Designing a minibinder against V-type proton ATPase subunit E

The target is V-type proton ATPase subunit E from Bacteria candidate phyla.

Target sequence: MAQLDNLSKKIVDDALNEKEKILNEAKEEREKILNDAKEKAKKILESYKVKSEQVYKETFSNTFYTGESLLKQEILKRKKEHIEDILSKLKEEIKNLDEKRFKEFVKRSFQKEKIVDGEFIIGKEENRIDEKFITKELSKKLKKSSLEPDFEKGLKIVSNKTVFIISPEDEFDFLYDELYLKTNRKLFEEENI

Starting binder sequence: MLSLSERVYSKLFLIILSSYPIRYHYDDDNGYVVVVSMYYVFDDDGDEPTEVVKVVVRPRPRR

Structure prediction before any mutation:
């Protein structure tokens, strides 16, 4: 009877130990599954945090550079349009220079060049001066050329294989790039400081 | 009072009206036309203009 009681108790104790082992193994597996899920969730959140920071930096930088570039282009366009408007109005006023001011320009231009003699050609549609003005106010030694004018307005003088063009409009066209650069400098570069 | 644009306009107008005639010098030996103009630049502060010479060398037009 005592040995049967010892065997019966051993069977129950072994069953209890196996039960505890199974439950402990199941608990450990559950903890591992939860911990793995927690680590995966941490890695996913960290990955999204890093991606979110990267996207924010890239979007901000791209938006900023794109906006700055577009603004710079619009500013340059507006500056160009303003300069061209000024120069267009200037050319129109020079083209329509009245008789008095045109005669003054011709006289001053002639005096500056120290032209002694030569042949003159008046433009096809140049009505602000005539042969009498040229011979009387400029020089008696100037002769009307037999060549027909191939230009609309202004005065051409041929002397010693040099052709002098006395035309405010032609002067404007010849100096256009210099006038443009000076206008840009005066309007936009000197004012910004 | 004149605006900045009006002051610039007036100075450009003066540059054109104070310029020298355009000179065309034909160089038959080299097939070039030398185009020369001289003009004055007026500073905002000064009444002392600076003379500037522009020279352009162009191929002679073919006939």
């Amino acid at each position: 009877m005592a040995q049967l009681d010892n065997l019966s108790k051993k069977i129950v104790d072994d069953a209890l130990n196996e039960k505890e082992k199974i439950l402990n193994e199941a608990k450990e597996e559950r903890e591992k599954i939860l911990n793995d899920a927690k680590e995966k969730a941490k890695k996913i959140l960290e990955s999204y945090k890093v991606k979110s920071e990267q996207v924010y930096k890239e979007t901000f930088s791209n938006t900023f550079y794109t906006g700055e570039s577009l603004l710079k282009q619009e500013i340059l366009k507006r500056k160009k349009e303003h300069i061209e408007d000024i120069l267009s109005k200037l050319k129109e006023e020079i083209k329509n220079l009245d008789e008095k001011r045109f005669k003054e320009f011709v006289k001053r231009s002639f005096q500056k060049e120290k032209i002694v003699d030569g042949e003159f050609i008046i433009g096809k549609e140049e009505n602000r001066i005539d042969e009498k003005f040229i011979t009387k106010e400029l020089s008696k030694k100037l002769k009307k050329s037999s060549l027909e004018p191939d230009f609309e307005k202004g005065l051409k003088i041929v002397s010693n294989k040099t052709v002098f063009i006395i035309s405010p409009e032609d002067e404007f066209d010849f100096l256009y790039d210099e006038l443009y650069l000076k206008t840009n400098r005066k309007l936009f570069e000197e004012e910004n400081i | 009072m004149l605006s900045l644009s009006e002051r610039v306009y007036s100075k450009l107008f003066l540059i054109i009206l104070s310029s020298y005639p355009i000179r065309y010098h034909y160089d038959d030996d080299n097939g070039y036309v030398v185009v020369v103009s001289m003009y004055y630049v007026f500073d905002d502060d000064g009444d002392e203009p600076t003379e500037v010479v522009k020279v352009v060398v162009r191929p002679r037009p073919r006939r």

All structures here are computed, and every effect on binding is an estimate that no experiment has checked.

Problem 1. In the binder's helix, Ile15 rests against target Lys182, and the backbone of Leu17 hydrogen-bonds to target Arg108. How does a mutant with Ile15 to Leu and Leu17 to Glu compare with the starting design?

Solution. It ranks far lower, so the starting design remains the current lead. No reliable complex emerges. Glu17 may put a charge too near hydrophobic target surface, but either replacement could be responsible.

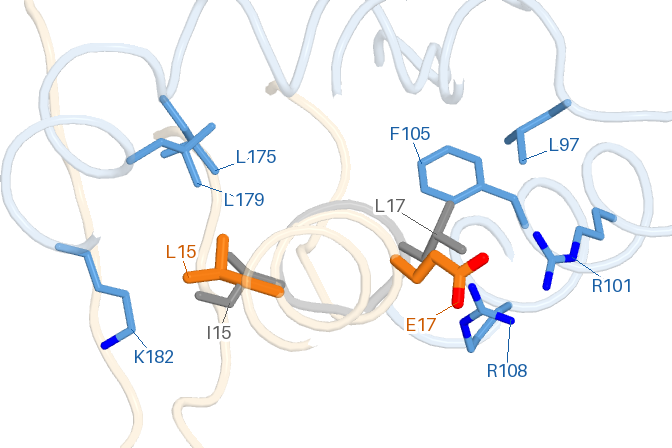
Leu17 to Glu and Ile15 to Leu near target Phe105, Arg108 and Lys182, with old side chains gray, new ones orange and target residues blue. The close-ups each come from a single predicted structure, whose polar contacts are dashed; the description keeps to bonds found in a majority of the models.

Problem 2. The binder's helical Tyr9 lies against target Lys89, Leu90 and Glu93, hydrogen-bonding to Lys89 and Glu93. Its first-strand Ile22 pairs backbones with target Ile165 and touches Asp170, Glu171 and Phe174. What follows from Tyr9 to Phe with Ile22 to Arg?

Solution. The pair is predicted to be deleterious. Phe9 keeps the packing without the hydrogen bonds. Arg22 gains a salt bridge to target Asp170 but loses side-chain contact with Ile165 and Glu171, possibly a poor exchange.

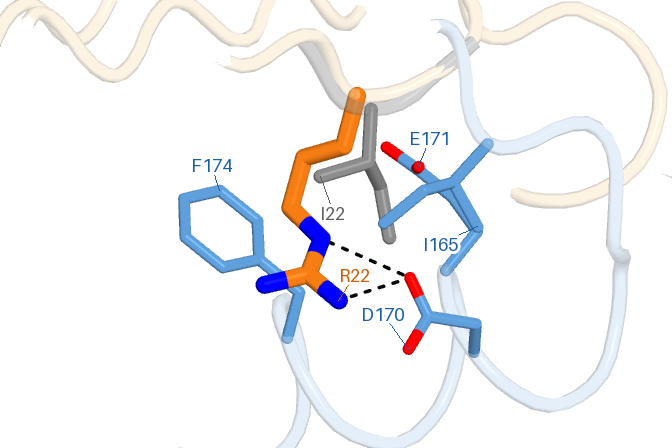
Ile22 to Arg beside target Ile165, Asp170, Glu171 and Phe174.

Problem 3. In the binder's loops, Pro21 touches target Ser109, Glu113 and Ile166, Phe42 grazes Lys182, and Asp44 forms a salt bridge with Lys186. Third-strand Lys54 meets target Phe174, Leu175 and Glu178. What about Pro21 to Leu, Phe42 to Ile, Asp44 to Asn and Lys54 to Arg?

Solution. This mutant ranks much lower, with no dependable placement on the target. Losing proline's rigidity just before the pairing strand is one possible cause.

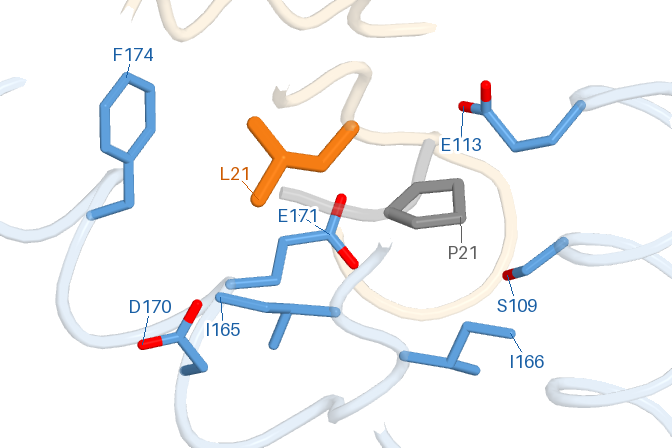
Pro21 to Leu near target Ser109, Glu113 and Ile166.

Problem 4. Early in the binder's helix, Leu4 touches target Leu187, while Ile22 sits against target Ile165 and Phe174. How do Leu4 to Ile and Ile22 to Phe fare?

Solution. Together they are predicted to be strongly deleterious, and the binding arrangement is uncertain. Both stay hydrophobic, so shape may matter: a ring could crowd the space around position 22.

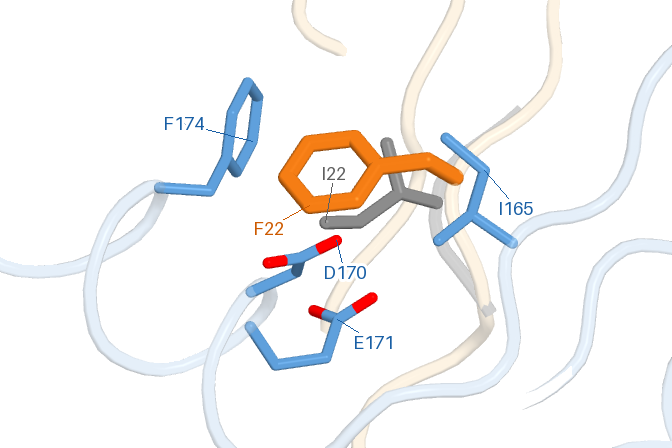
Ile22 to Phe among target Ile165, Asp170, Glu171 and Phe174.

Problem 5. The binder's helical Leu12 contacts target Leu90, and its Lys54 forms a salt bridge with target Glu178. Where does Leu12 to Gln with Lys54 to Arg rank?

Solution. It ranks far below the current lead and yields no trustworthy complex. Arginine preserves the charge, so a polar glutamine facing leucine is the likelier cause, though neither is tested alone.

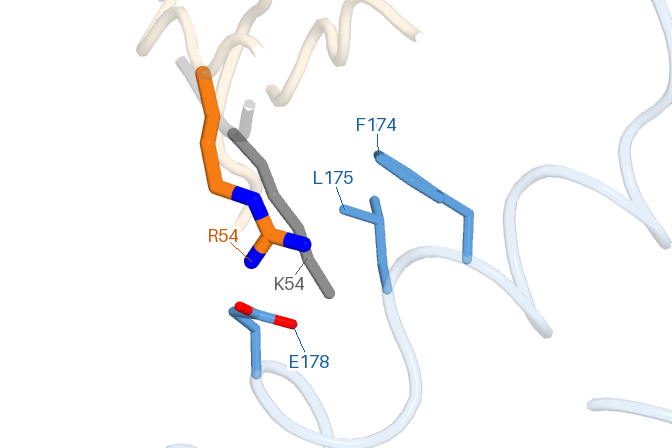
Lys54 to Arg, overlaid on the earlier pose, near target Phe174, Leu175 and Glu178.

Problem 6. The binder's Tyr9 hydrogen-bonds to target Lys89 and Glu93, and its loop residue Ser19 to target Glu171. What is the effect of Tyr9 to Trp and Ser19 to Ala?

Solution. The combination is predicted to be neutral, and the current lead stays. Trp9 lies against target Ile86, Leu90 and Glu93, and Ala19 still touches Glu171. The side-chain hydrogen bonds vanish, suggesting that they are dispensable or offset by the larger ring and other new contacts.

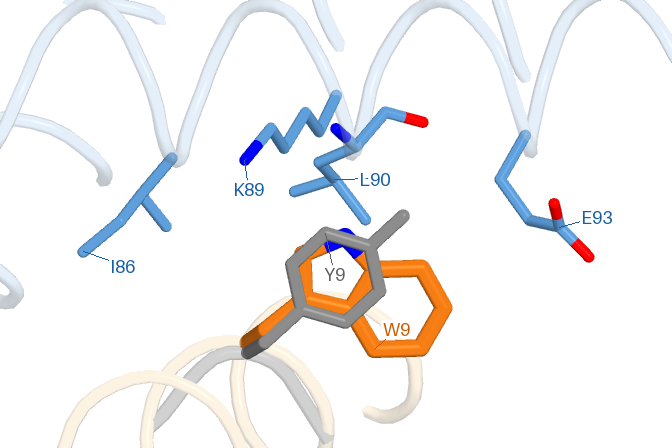
Tyr9 to Trp beside target Ile86, Lys89, Leu90 and Glu93.

Problem 7. The binder's Tyr9 and Phe13 cover target Leu90 and Glu93. Its helical Ile16 nestles among target Ile94, Pro168, Glu171, Phe172 and Leu179, with Ser19 also at Glu171. How do Tyr9 to Lys, Phe13 to Tyr, Ile16 to Asp and Ser19 to His perform?

Solution. The mutant ranks much lower and cannot be placed reliably. Asp16 is a natural suspect, since burying a charge in a largely hydrophobic pocket is costly.

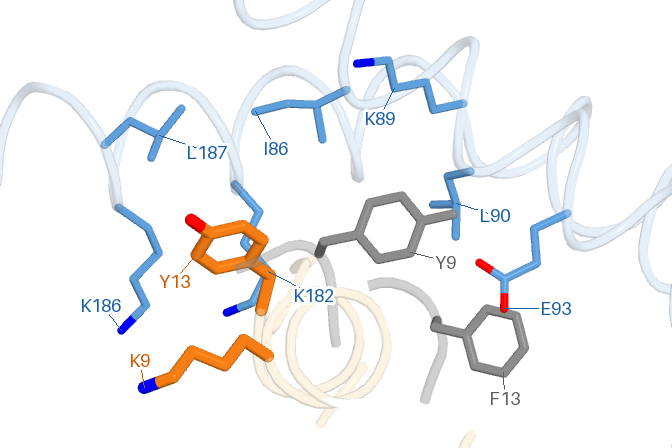
Phe13 to Tyr and Tyr9 to Lys, overlaid on the earlier pose, with target Ile86, Lys89, Leu90 and Glu93.

Problem 8. The binder's helical Val8 touches target Thr183, and its first-strand His25 only brushes target Lys161 and Thr162. What comes of Val8 to Ile and His25 to Asp?

Solution. The mutant ranks higher and becomes the current lead, carrying both replacements forward. Ile8 reaches target Lys186 and Leu187 as well as Thr183, and Asp25 hydrogen-bonds to Thr162. Either gain may outweigh the lost salt bridge between binder Arg23 and target Glu113.

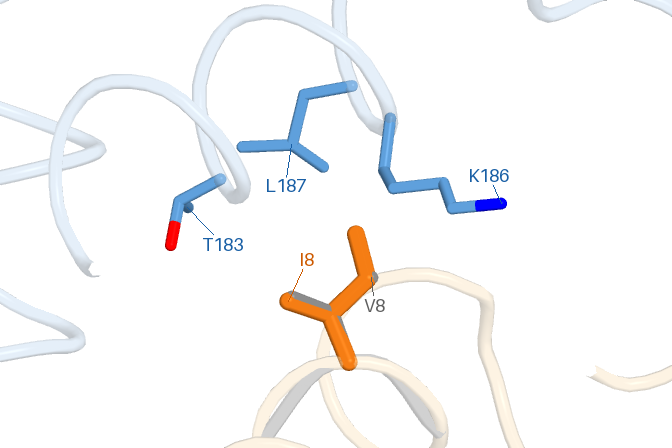
Val8 to Ile beside target Thr183, Lys186 and Leu187.

Problem 9. The binder's Tyr9 and Leu12 meet target Leu90. In its loop, Tyr20 touches target Lys112 and Glu113, and Pro21 touches Ser109, Glu113, Phe164 and Ile166. What about Tyr9 to Glu, Leu12 to Ala, Tyr20 to Trp and Pro21 to Phe?

Solution. The set is predicted to be severely deleterious, leaving no credible pose. Glu9 might repel target Glu93 and Ala12 leave a cavity, while the loop must accommodate bulkier rings.

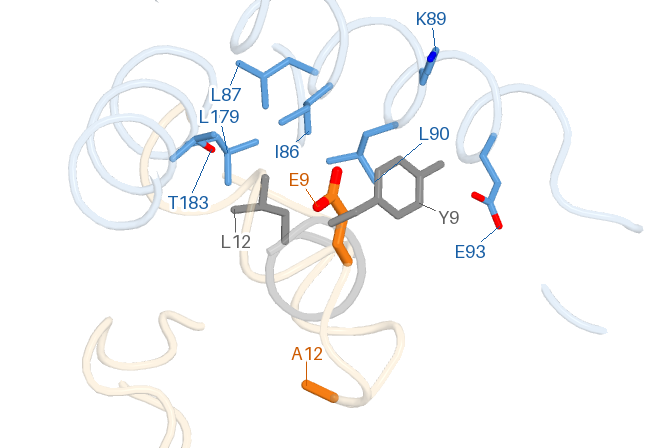
Tyr9 to Glu and Leu12 to Ala, overlaid on the earlier pose, near target Leu90, Glu93 and Leu179.

Problem 10. The binder's first-strand Tyr24 pairs backbones with target Val163 and leans on Ile165. Its second-strand Val36 scarcely reaches target Phe174. How do Tyr24 to Phe and Val36 to Leu rank?

Solution. They rank far lower. Phe24 keeps tyrosine's contacts, and Leu36 has no consistent target partner. A few contacts shift elsewhere, but these do not readily explain so large a drop.

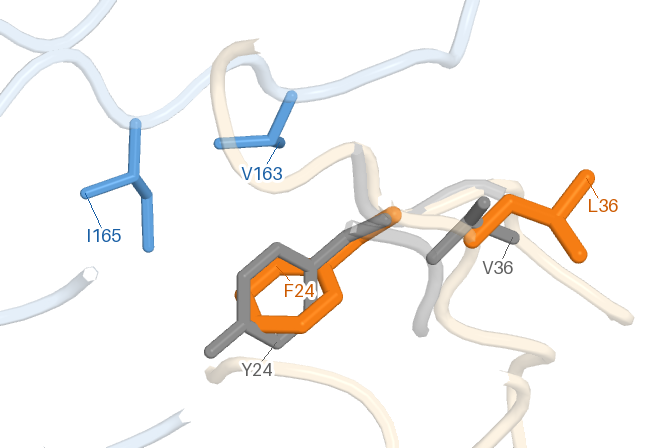
Tyr24 to Phe against target Val163 and Ile165.

Problem 11. Along the binder's helix, Leu12 and Phe13 contact target Leu90, Ile16 contacts Ile94 and Phe172, and Leu17's backbone bonds to Arg108. What happens with Leu12 to Tyr, Phe13 to Met, Ile16 to Phe and Leu17 to Lys?

Solution. The predicted effect is strongly deleterious, with no convincing complex. Rings at positions 12 and 16 may overfill the space between helix and target.

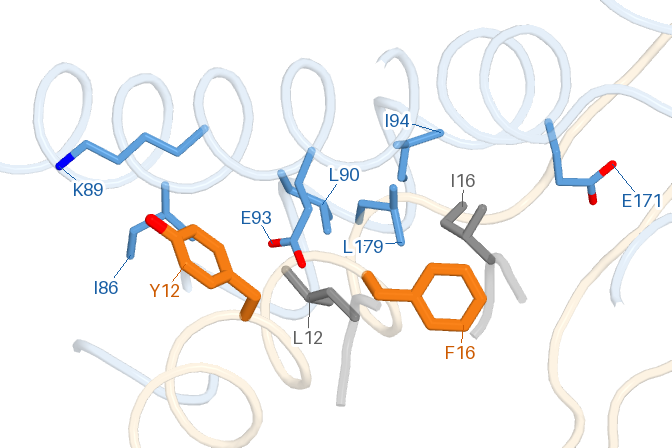
Ile16 to Phe and Leu12 to Tyr, overlaid on the earlier pose, near target Leu90, Ile94 and Leu179.

Problem 12. The binder's Ile16 touches target Ile94, Pro168, Glu171 and Phe172, and its Ile22 touches Asp170, Glu171 and Phe174. How does Ile16 to Ala with Ile22 to Asn compare?

Solution. It ranks well below the current lead, and its position on the target is unresolved. Both replacements remove hydrophobic bulk, probably loosening the fit around target Glu171.

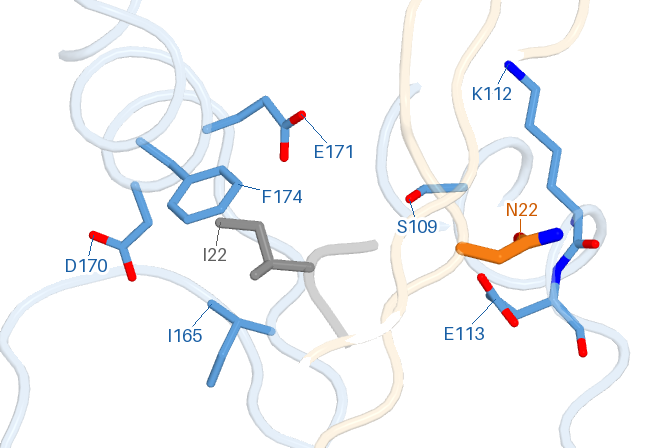
Ile22 to Asn, overlaid on the earlier pose, near target Ile165, Glu171 and Phe174.

Problem 13. The binder's Tyr9 bonds to target Lys89 and Glu93, Ile22 touches Glu171 and Phe174, and second-strand Tyr39 touches Leu175. Its loop residue Asp43 has no regular partner. What do Tyr9 to Met, Ile22 to Tyr, Tyr39 to Phe and Asp43 to Asn do?

Solution. They are predicted to be highly deleterious. Met9 touches target Ile86 and Lys89 but leaves Leu90 and Glu93, and Tyr22 keeps the strand pairing but loses Glu171. Phe39 adds target Glu178, while Asn43 stays unengaged. Poorer fit at position 9 or 22 may be the cause.

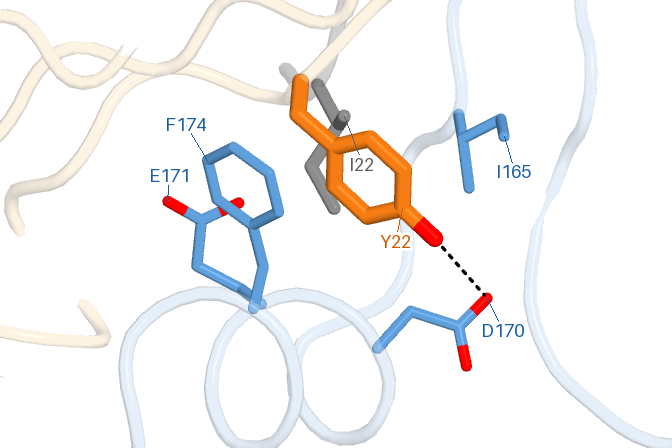
Ile22 to Tyr beside target Ile165, Asp170, Glu171 and Phe174.

Problem 14. The binder's Leu17 bonds through its backbone to target Arg108, and its Tyr20 rests on target Lys112 and Glu113. Where do Leu17 to Met and Tyr20 to Pro land?

Solution. The mutant ranks lower, although Met17 keeps that bond and adds contact with target Leu97 and Phe105. Pro20 retains only Lys112, and its restricted backbone may strain the loop.

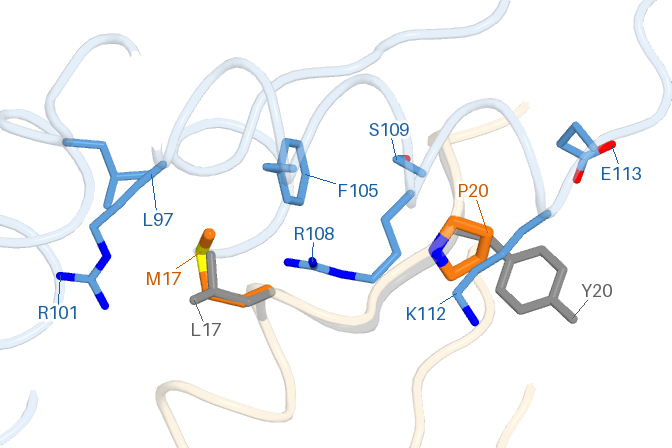
Leu17 to Met and Tyr20 to Pro near target Leu97, Phe105, Arg108 and Lys112.

Problem 15. With the binder's Leu12 against target Leu90 and its Tyr20 against target Lys112 and Glu113, what results from Leu12 to Gln and Tyr20 to Asn?

Solution. A strongly deleterious effect is predicted, without a reliable pose. Gln12 has now fared poorly with different companions, strengthening the inference that this position needs a nonpolar side chain.

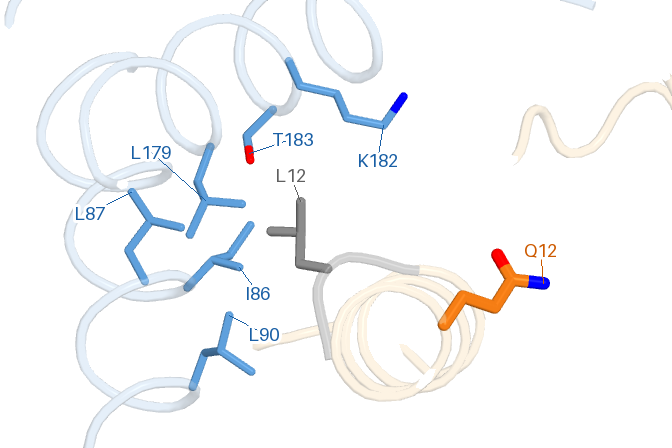
Leu12 to Gln, overlaid on the earlier pose, among target Ile86, Leu90 and Leu179.

Problem 16. The binder's Leu4 touches target Leu187, and Tyr20 touches Lys112 and Glu113. On its second strand, Val35 meets target Phe174 and Val41 grazes Lys182. How do Leu4 to Lys, Tyr20 to Ser, Val35 to Ile and Val41 to Glu fare?

Solution. They are predicted to be beneficial, and all four enter the new current lead. Lys4 still touches target Leu187 and hydrogen-bonds to the backbone of Lys186 and Leu187. Glu41 forms a salt bridge with target Lys182, while Ser20 keeps Lys112 and Ile35 keeps Phe174. The added polar contacts plausibly help, but the credit cannot be divided.

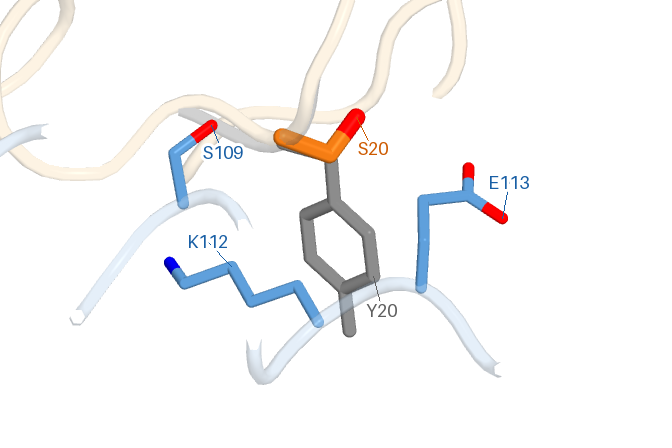
Tyr20 to Ser near target Ser109, Lys112 and Glu113.

Problem 17. The binder's Ile8 touches target Thr183, Lys186 and Leu187, and Phe13 touches Leu90, Glu93 and Ile94. Its Ile16 fills the pocket by target Phe172, and Ser19 lies against Glu171. What about Ile8 to Met, Phe13 to Leu, Ile16 to Thr and Ser19 to Arg?

Solution. This mutant ranks far lower. Met8 and Leu13 keep their partners and Arg19 gains contacts, but Thr16 loses target Pro168, Glu171 and Leu179. Binder Lys4 also disengages. An underfilled pocket is a likely contributor.

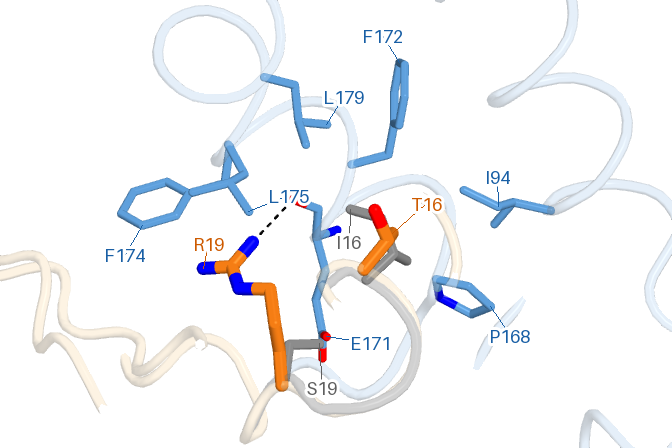
Ile16 to Thr and Ser19 to Arg near target Ile94, Glu171, Phe172 and Leu175.

Problem 18. The binder's Phe13 and Ile16 flank target Ile94. Its first-strand Tyr26 pairs with target Lys161 and touches Val163, while Lys54 bonds to Phe174 and Glu178. How do Phe13 to Met, Ile16 to Thr, Tyr26 to Leu and Lys54 to Glu compare?

Solution. They are predicted to be markedly deleterious. Met13 and Leu26 keep their partners, but Thr16 again loses target Pro168 and Leu179. Glu54 gives up the hydrogen bond and salt bridge, and may repel target Glu178.

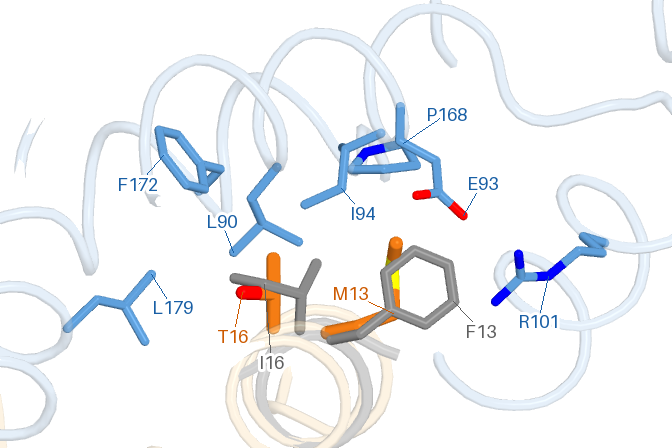
Ile16 to Thr and Phe13 to Met near target Leu90, Ile94, Pro168 and Leu179.

The best design is the mutant from Problem 16, which ranks far higher than the start. It carries Leu4 to Lys, Val8 to Ile, Tyr20 to Ser, His25 to Asp, Val35 to Ile and Val41 to Glu.

Final binder sequence: MLSKSERIYSKLFLIILSSSPIRYDYDDDNGYVVIVSMYYEFDDDGDEPTEVVKVVVRPRPRR

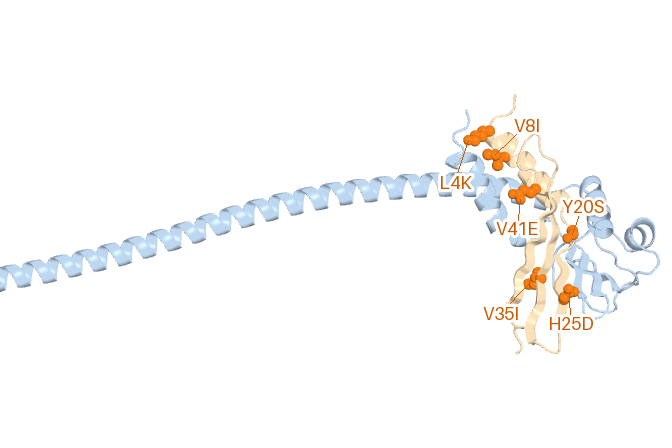
The final complex, with the target pale blue, the binder pale orange and side chains that differ from the start as orange spheres.

For this target, the predictions favor a binder helix with hydrophobic Leu12, Phe13 and Ile16 facing target Leu90, Ile94, Phe172 and Leu179, supported by Ile8 and a large aromatic residue at position 9. Binder Pro21 leads into a strand where Ile22, Tyr24 and Tyr26 pair with target Ile165, Val163 and Lys161. Around this core, they favor polar partners: binder Lys4 for the backbone of target Lys186 and Leu187, Asp25 for Thr162, Glu41 for Lys182 and Lys54 for Glu178.

They disfavor polar, smaller or aromatic replacements at binder positions 12, 16 and 22, as well as losing Pro21 or reversing the charge at position 54. Because every mutant combines replacements, these preferences for individual positions remain inferences.